Client: The target is a HIT family protein from the Bacteroidota/Chlorobiota group: MKKEDCIFCNIESGAIILNNEMGFVIKDKYPQSKGHLLIIPNDHYENYFDLPEDIRNSLWDLADKAKLLCDSELSPPGYNININNGRSAGQIVMHAHIHLIPRYAK

The starting minibinder is: NNYLSKPAREFLLYVRLHMKQYMKDHREGIMGKSIMEQQARVLMAKYRYFAEESGEKNEALLDRLYNRLIDEFLAFIKAAQ

Predicted starting complex, target first:
């Protein structure tokens, strides 16, 4: 299910770093750190908790692969994984997405 | 001097739109003040990365962007009081 006015429903294929049957990975347009990635379902669900179980599991498979990609390219010593669920938590784009944020000592 | 490159203008617009939405959510009772301030700090972290990775060597441009972001942040905090 797609929504015409949603930026994550309308991502250009050239921006996609990784994908599987149910989701894709892109760079955050304005990253918090080098290598900040977003893991996003193909279909429009506003909240992580609205995701069907199979889509949710597929996103975590992509997150694992995205982490391995970051390991190979950047070797960060640590990561934050963040999901903003709802406007009260700071969600702005109302299409569920997982942030993978590499963290460096310096 | 008010000139900013297109990428810098787009980043400033991004910051303004996000802060506007956070302030609206706070005024409507959706977002608490501490979370709103936390999100504003995330936006400032994005500025630091933008400055480092933009390839922009023009110190005056980076200073203008930084000063505008500081002004936006101060206005944001004042409006939240």
């Amino acid at each position: 299910m797609k929504k015409e006015d949603c930026i994550f429903c309308n991502i250009e294929s050239g921006a996609i770093i990784l994908n599987n049957e149910m989701g894709f990975v892109i760079k955050d347009k304005y990253p918090q750190s080098k290598g900040h990635l977003l893991i996003i379902p193909n279909d429009h669900y506003e909240n992580y908790f609205d995701l069907p179980e199979d889509i949710r599991n597929s996103l975590w498979d992509l997150a694992d692969k995205a982490k391995l990609l970051c390991d190979s390219e950047l070797s960060p010593p640590g990561y934050n994984i963040n999901i903003n669920n709802g406007r009260s938590a700071g969600q702005i784009v109302m299409h569920a997405h997982i942030h993978l944020i590499p963290r460096y000592a310096k | 001097n008010n000139y900013l490159s297109k990428p810098a203008r787009e980043f400033l617009l991004y910051v303004r739109l996000h802060m506007k939405q956070y302030m609206k959510d706070h005024r409507e009772g959706i977002m608490g003040k501490s979370i709103m301030e936390q999100q504003a700090r995330v936006l400032m972290a994005k500025y630091r990365y933008f400055a480092e990775e933009s390839g922009e060597k023009n110190e005056a441009l980076l200073d203008r962007l930084y000063n505008r972001l500081i002004d936006e942040f101060l206005a944001f905090i004042k409006a939240a009081q």

Consultant: All structures and outcomes here are computed predictions, and none has been tested experimentally.

Client: Does Q21L cost us any binding?

Consultant: No, predicted binding holds. Binder Gln21, on helix 1, rests against target Ile92, and leucine does likewise. The greasier side chain brings no clear advantage, so the starting design remains the incumbent, our best so far.

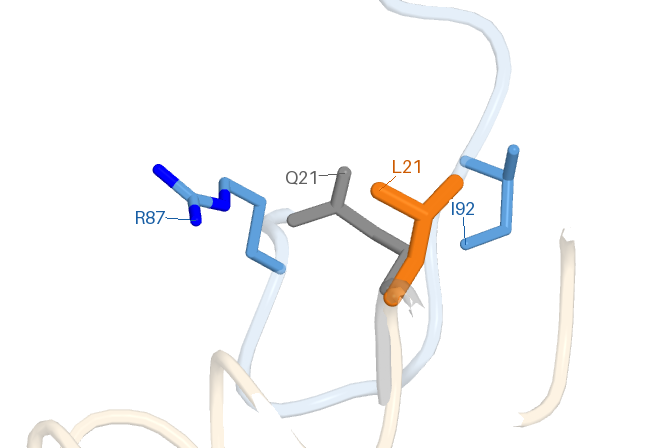
Q21L near target Arg87 and Ile92, with the old side chain gray, the new one orange and target residues blue. Dashes in these pictures mark polar contacts in a single prediction; the text counts only contacts that most of the models share.

Client: Does M31Y/Q39T lose or gain affinity?

Consultant: It gains predicted affinity and becomes the incumbent. In the binder's loop, Met31 only grazes target Arg87, Ser88 and Gly90, whereas tyrosine settles against the first two. On helix 2, threonine gives up Gln39's contact with target Gly90, and binder Gln21 also leaves target Ile92. The ring's packing may outweigh these losses, but this step doesn't separate the mutations.

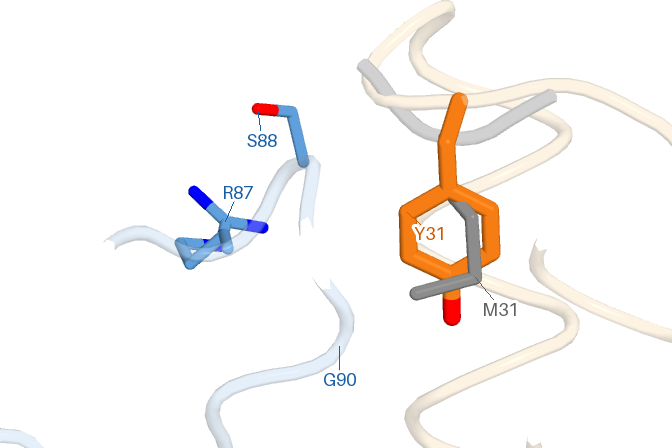
M31Y near target Arg87, Ser88 and Gly90.

Client: Does E28W/K46R make the binder stick better?

Consultant: No, predicted binding is far worse. In the incumbent, binder Glu28 forms a salt bridge with target Arg87. Binder Lys46, on helix 2, bridges to target Asp28, hydrogen-bonds to the backbone of target Tyr30, and lies against that residue and Gln32. The variant has no reliable placement, so I can't say which interactions fail.

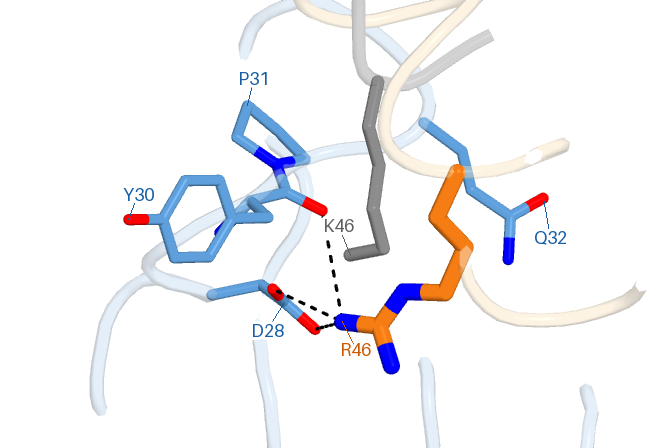
K46R near target Asp28, Tyr30, Pro31 and Gln32.

Client: Is binding better with D25N/K46R/R48K?

Consultant: No, it is predicted to be about the same, and the incumbent stays. Neutral asparagine loses binder Asp25's salt bridge to target Arg87. Binder Arg46 keeps the lysine's contacts, and position 48 makes no lasting contact either way. A loss and a gain could be cancelling.

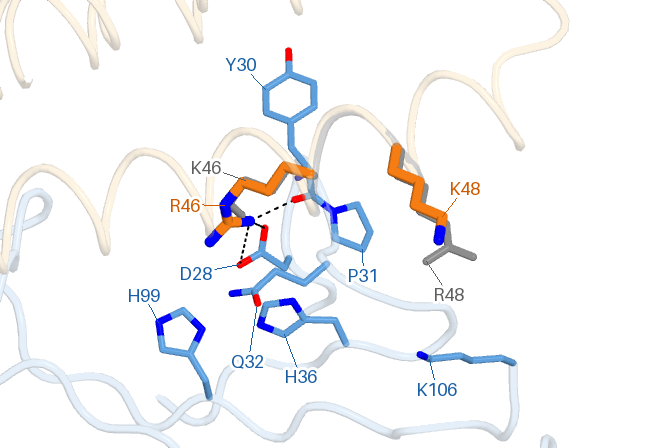
K46R/R48K, with target residues including Asp28, Tyr30 and Gln32.

Client: Does F11V/V42H/A45N cost us anything?

Consultant: Yes, a great deal of predicted binding. Binder Phe11 lies against target Tyr30, while binder Val42 and Ala45 meet target Gln32. The variant can't be placed with confidence. Removing the ring or crowding that glutamine with larger polar groups could each be responsible.

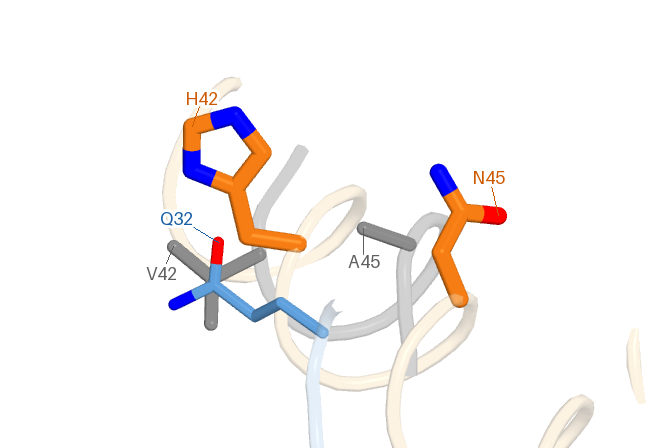
V42H/A45N near target Gln32, with the variant overlaid on the earlier design's pose.

Client: Does F11R/R48W gain or lose against the incumbent?

Consultant: It loses heavily in predicted affinity, and its bound position is uncertain. Binder Arg48 has no stable target contact to lose, so I suspect the exchange of Phe11's ring for a flexible, charged chain beside target Tyr30. The tryptophan can't be ruled out, though.

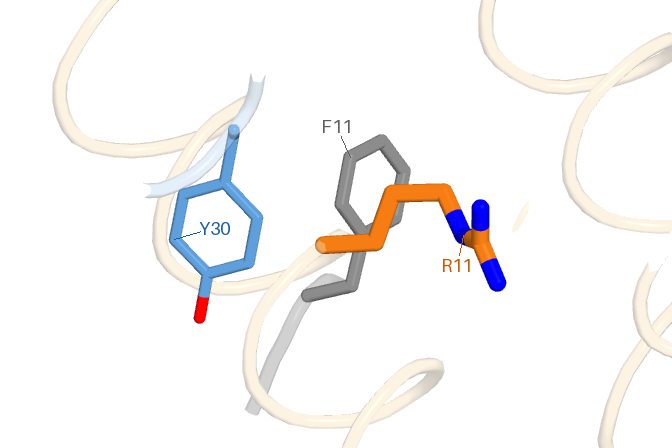
F11R near target Tyr30, with the variant overlaid on the earlier design's pose.

Client: Does K46R alone improve the grip?

Consultant: No, modelled binding is worse. Arginine keeps the salt bridge to target Asp28, the backbone hydrogen bond to Tyr30 and the packing against Tyr30 and Gln32. The contacts don't explain the drop, and the incumbent retains its lysine.

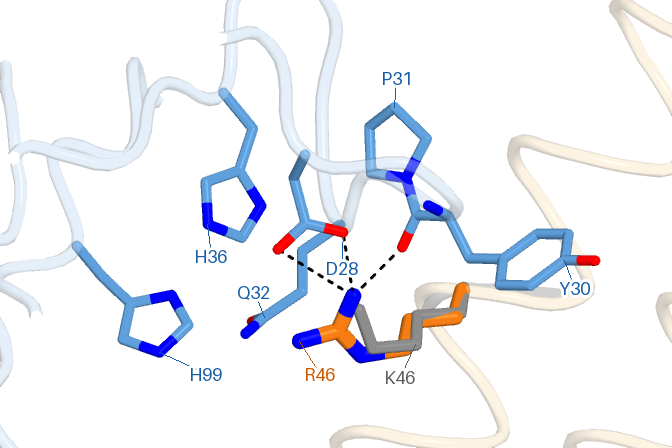
K46R, with target residues including Asp28, Tyr30 and Gln32.

Client: Does the design bind better with D25L?

Consultant: No, it is predicted to bind worse. Binder Asp25, on helix 1, pairs with the positive charge of target Arg87, while leucine only brushes it. The missing bridge probably matters. Asparagine loses it too without an overall decline, but is polar and comes with other mutations.

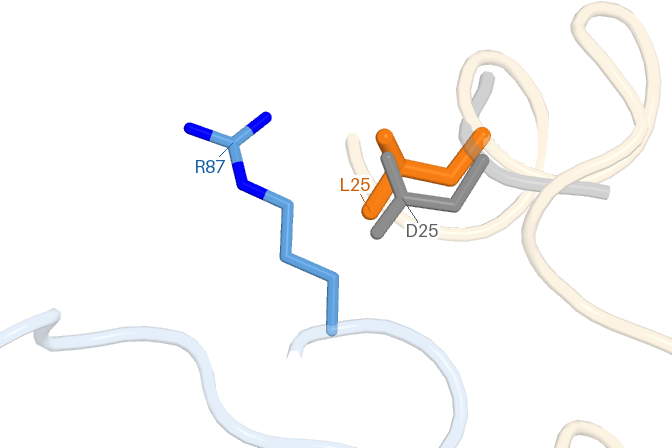
D25L near target Arg87.

Client: Is there a cost to H18E/Y22H/Y31W?

Consultant: Yes, a large predicted loss of binding. Binder His18 and Tyr22 both press against target Ile92, and binder Tyr31 against target Arg87 and Ser88. No trustworthy arrangement emerges for the variant. A charge and a smaller polar ring may suit that isoleucine poorly, though the bulky tryptophan could contribute.

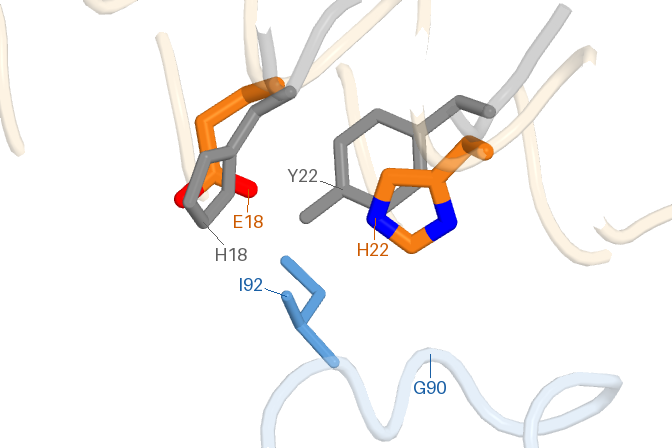
H18E/Y22H near target Gly90 and Ile92.

Client: Which way does affinity move with Y14I/Y22V?

Consultant: Predicted affinity falls. At binder position 14, isoleucine still reaches target Tyr30, as tyrosine does. At 22, valine no longer holds contact with target Ile92. Shorter reach is a plausible cause, and both replacements are also beta-branched, which tends to disfavor a helix.

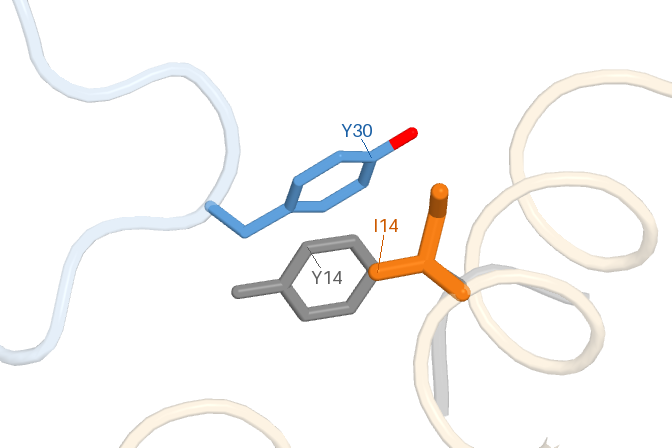
Y14I near target Tyr30.

Client: Does Q21D/Y22M/K46Y make it stick better?

Consultant: No, computed binding is far worse, with no dependable pose. Tyrosine cannot replace binder Lys46's charge pairing with target Asp28. The step also removes the binder's Tyr22 ring from target Ile92 and puts an acid in place of binder Gln21, which just grazes target Arg87. Any of these could hurt.

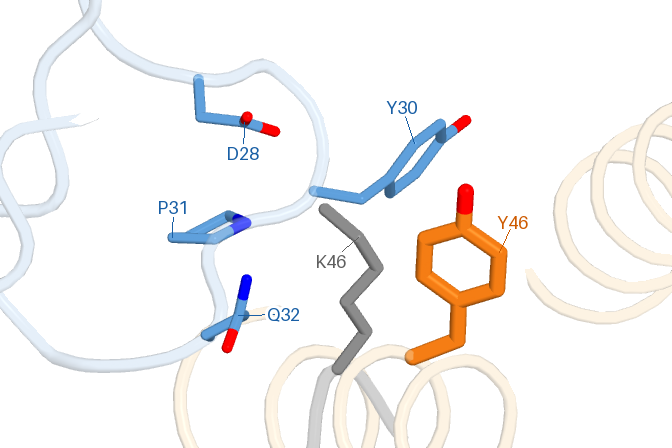
K46Y near target Asp28, Tyr30, Pro31 and Gln32, with the variant overlaid on the earlier design's pose.

Client: Is binding better with T39Q/K46R/F50Y?

Consultant: Yes, predicted binding improves, making this the incumbent. Binder Thr39 and Phe50 have no persistent target contacts, whereas the restored Gln39 skims target Ala89 and Gly90, and binder Tyr50 lightly touches target Tyr30. Binder Arg46 preserves the lysine's interactions. Since K46R alone does worse, the gain seems to need one or both of its companions.

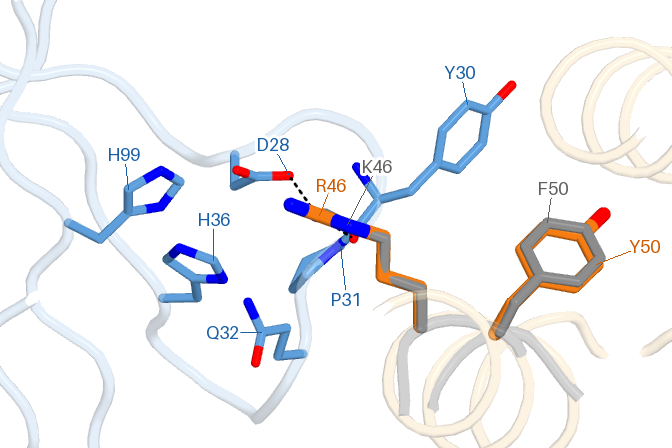
K46R/F50Y, with target residues including Asp28, Tyr30 and Gln32.

Client: Does Q21E cost us any binding?

Consultant: Yes, predicted binding drops sharply. In this incumbent, binder Gln21 again rests on target Ile92, while the glutamate variant has no convincing placement. The two side chains are similar in size, and leucine is tolerated in the starting design, so negative charge beside a hydrophobic surface is the likely problem.

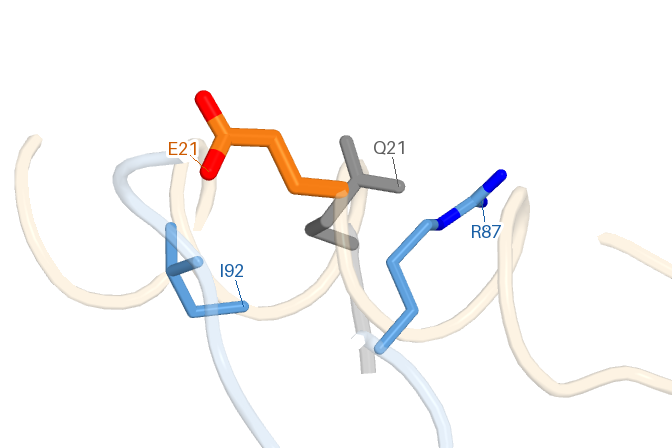
Q21E near target Arg87 and Ile92, with the variant overlaid on the earlier design's pose.

Client: Does Y31M lose or gain affinity?

Consultant: It gains in the prediction and becomes the incumbent. Tyrosine's packing against target Arg87 and Ser88 gives way to methionine's glancing contacts with those residues and Gly90. Binder Asp25 now also packs against target Arg87, while binder Glu28 loses its bridge to it. These shifts don't clearly explain the gain, but they caution against crediting tyrosine alone for the M31Y/Q39T result.

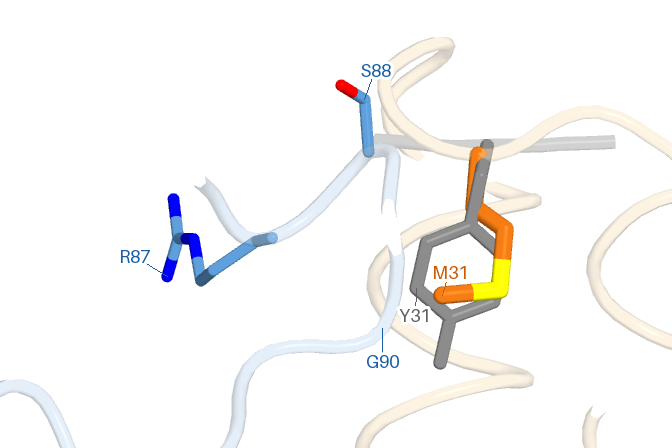
Y31M near target Arg87, Ser88 and Gly90.

Client: Does I30M/R46D strengthen binding?

Consultant: No, it is expected to be far weaker, and the pose is unresolved. Aspartate puts a negative charge where binder Arg46 pairs with target Asp28, so repulsion is plausible. Replacing Ile30, in the binder's loop, may also disturb its fit against target Arg87 and Ser88.

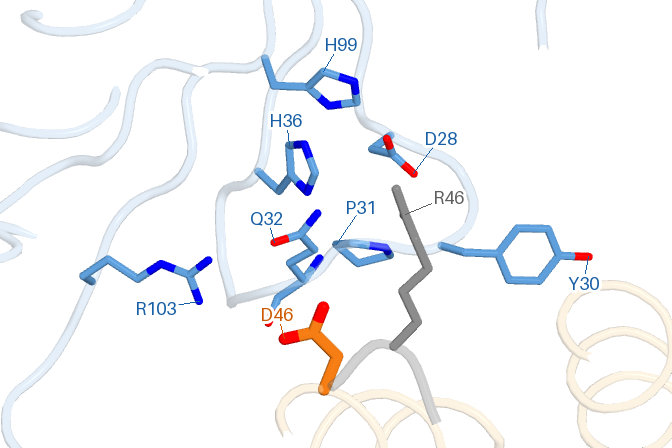
R46D, with target residues including Asp28, Tyr30 and Gln32.

Client: Does the design bind better with F11Q/V42L/Y49F?

Consultant: No, predicted binding is far worse. Binder Gln11 still meets target Tyr30, but without an aromatic ring, and leucine at 42 loosens valine's contact with target Gln32. Binder Phe49 keeps the tyrosine's contacts with target Pro31, Ser33 and Lys34, and adds Gln32.

Elsewhere, binder Gln21, Asp25 and Ile30 lose packing against target Ile92, Arg87 and Ser88, respectively. Binder Tyr22 and Gln39 gain backbone hydrogen bonds to target Gly90 and Ala89, and binder Arg46 reaches target Pro31. The interface appears to shift, and no single mutation can be blamed.

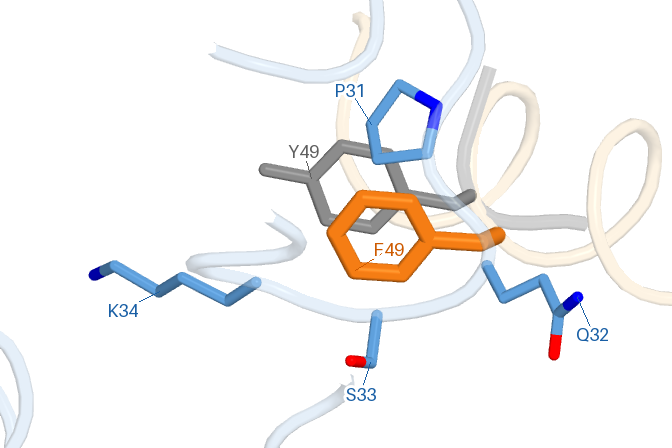
Y49F near target Pro31, Gln32, Ser33 and Lys34.

Client: Which design is best overall?

Consultant: The incumbent from the Y31M step, which is predicted to bind far better than the start, with a confidently modelled interface. Positions 31 and 39 have reverted, leaving only K46R/F50Y: NNYLSKPAREFLLYVRLHMKQYMKDHREGIMGKSIMEQQARVLMARYRYYAEESGEKNEALLDRLYNRLIDEFLAFIKAAQ

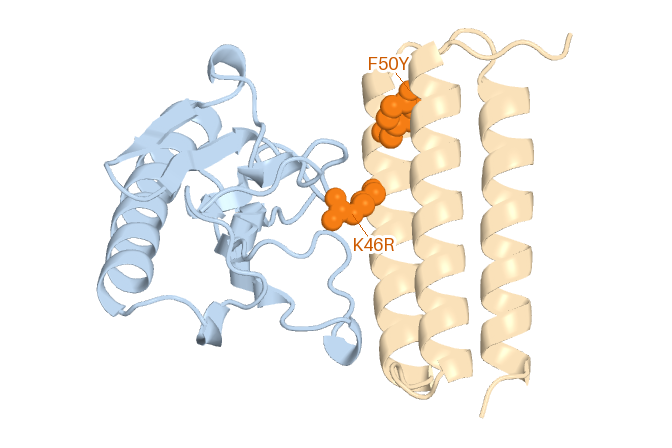
The final complex, with the target pale blue, the binder pale orange and side chains that differ from the start as orange spheres.

Client: What does this target want from a binder?

Consultant: On binder helix 1, the predictions favor aromatic rings at 11 and 14 against target Tyr30, and His18, an uncharged residue at 21 and Tyr22 around target Ile92. Binder Asp25 supplies a negative charge for target Arg87, and binder Ile30 covers that arginine and Ser88.

On helix 2, they favor compact Val42 and Ala45 against target Gln32, and a ring at 49 over target Pro31, Ser33 and Lys34. Binder position 46 calls for a long, positive side chain that reaches target Asp28 and the Tyr30 backbone. Arginine comes out ahead there only alongside binder Tyr50, which leans on target Tyr30 in the final design.

The predictions argue directly against glutamate at 21 and leucine at 25. Less certainly, because the mutations come in groups, they disfavor removing the rings at 11, 14 or 22, enlarging 42 or 45, and giving up the positive charge at 46.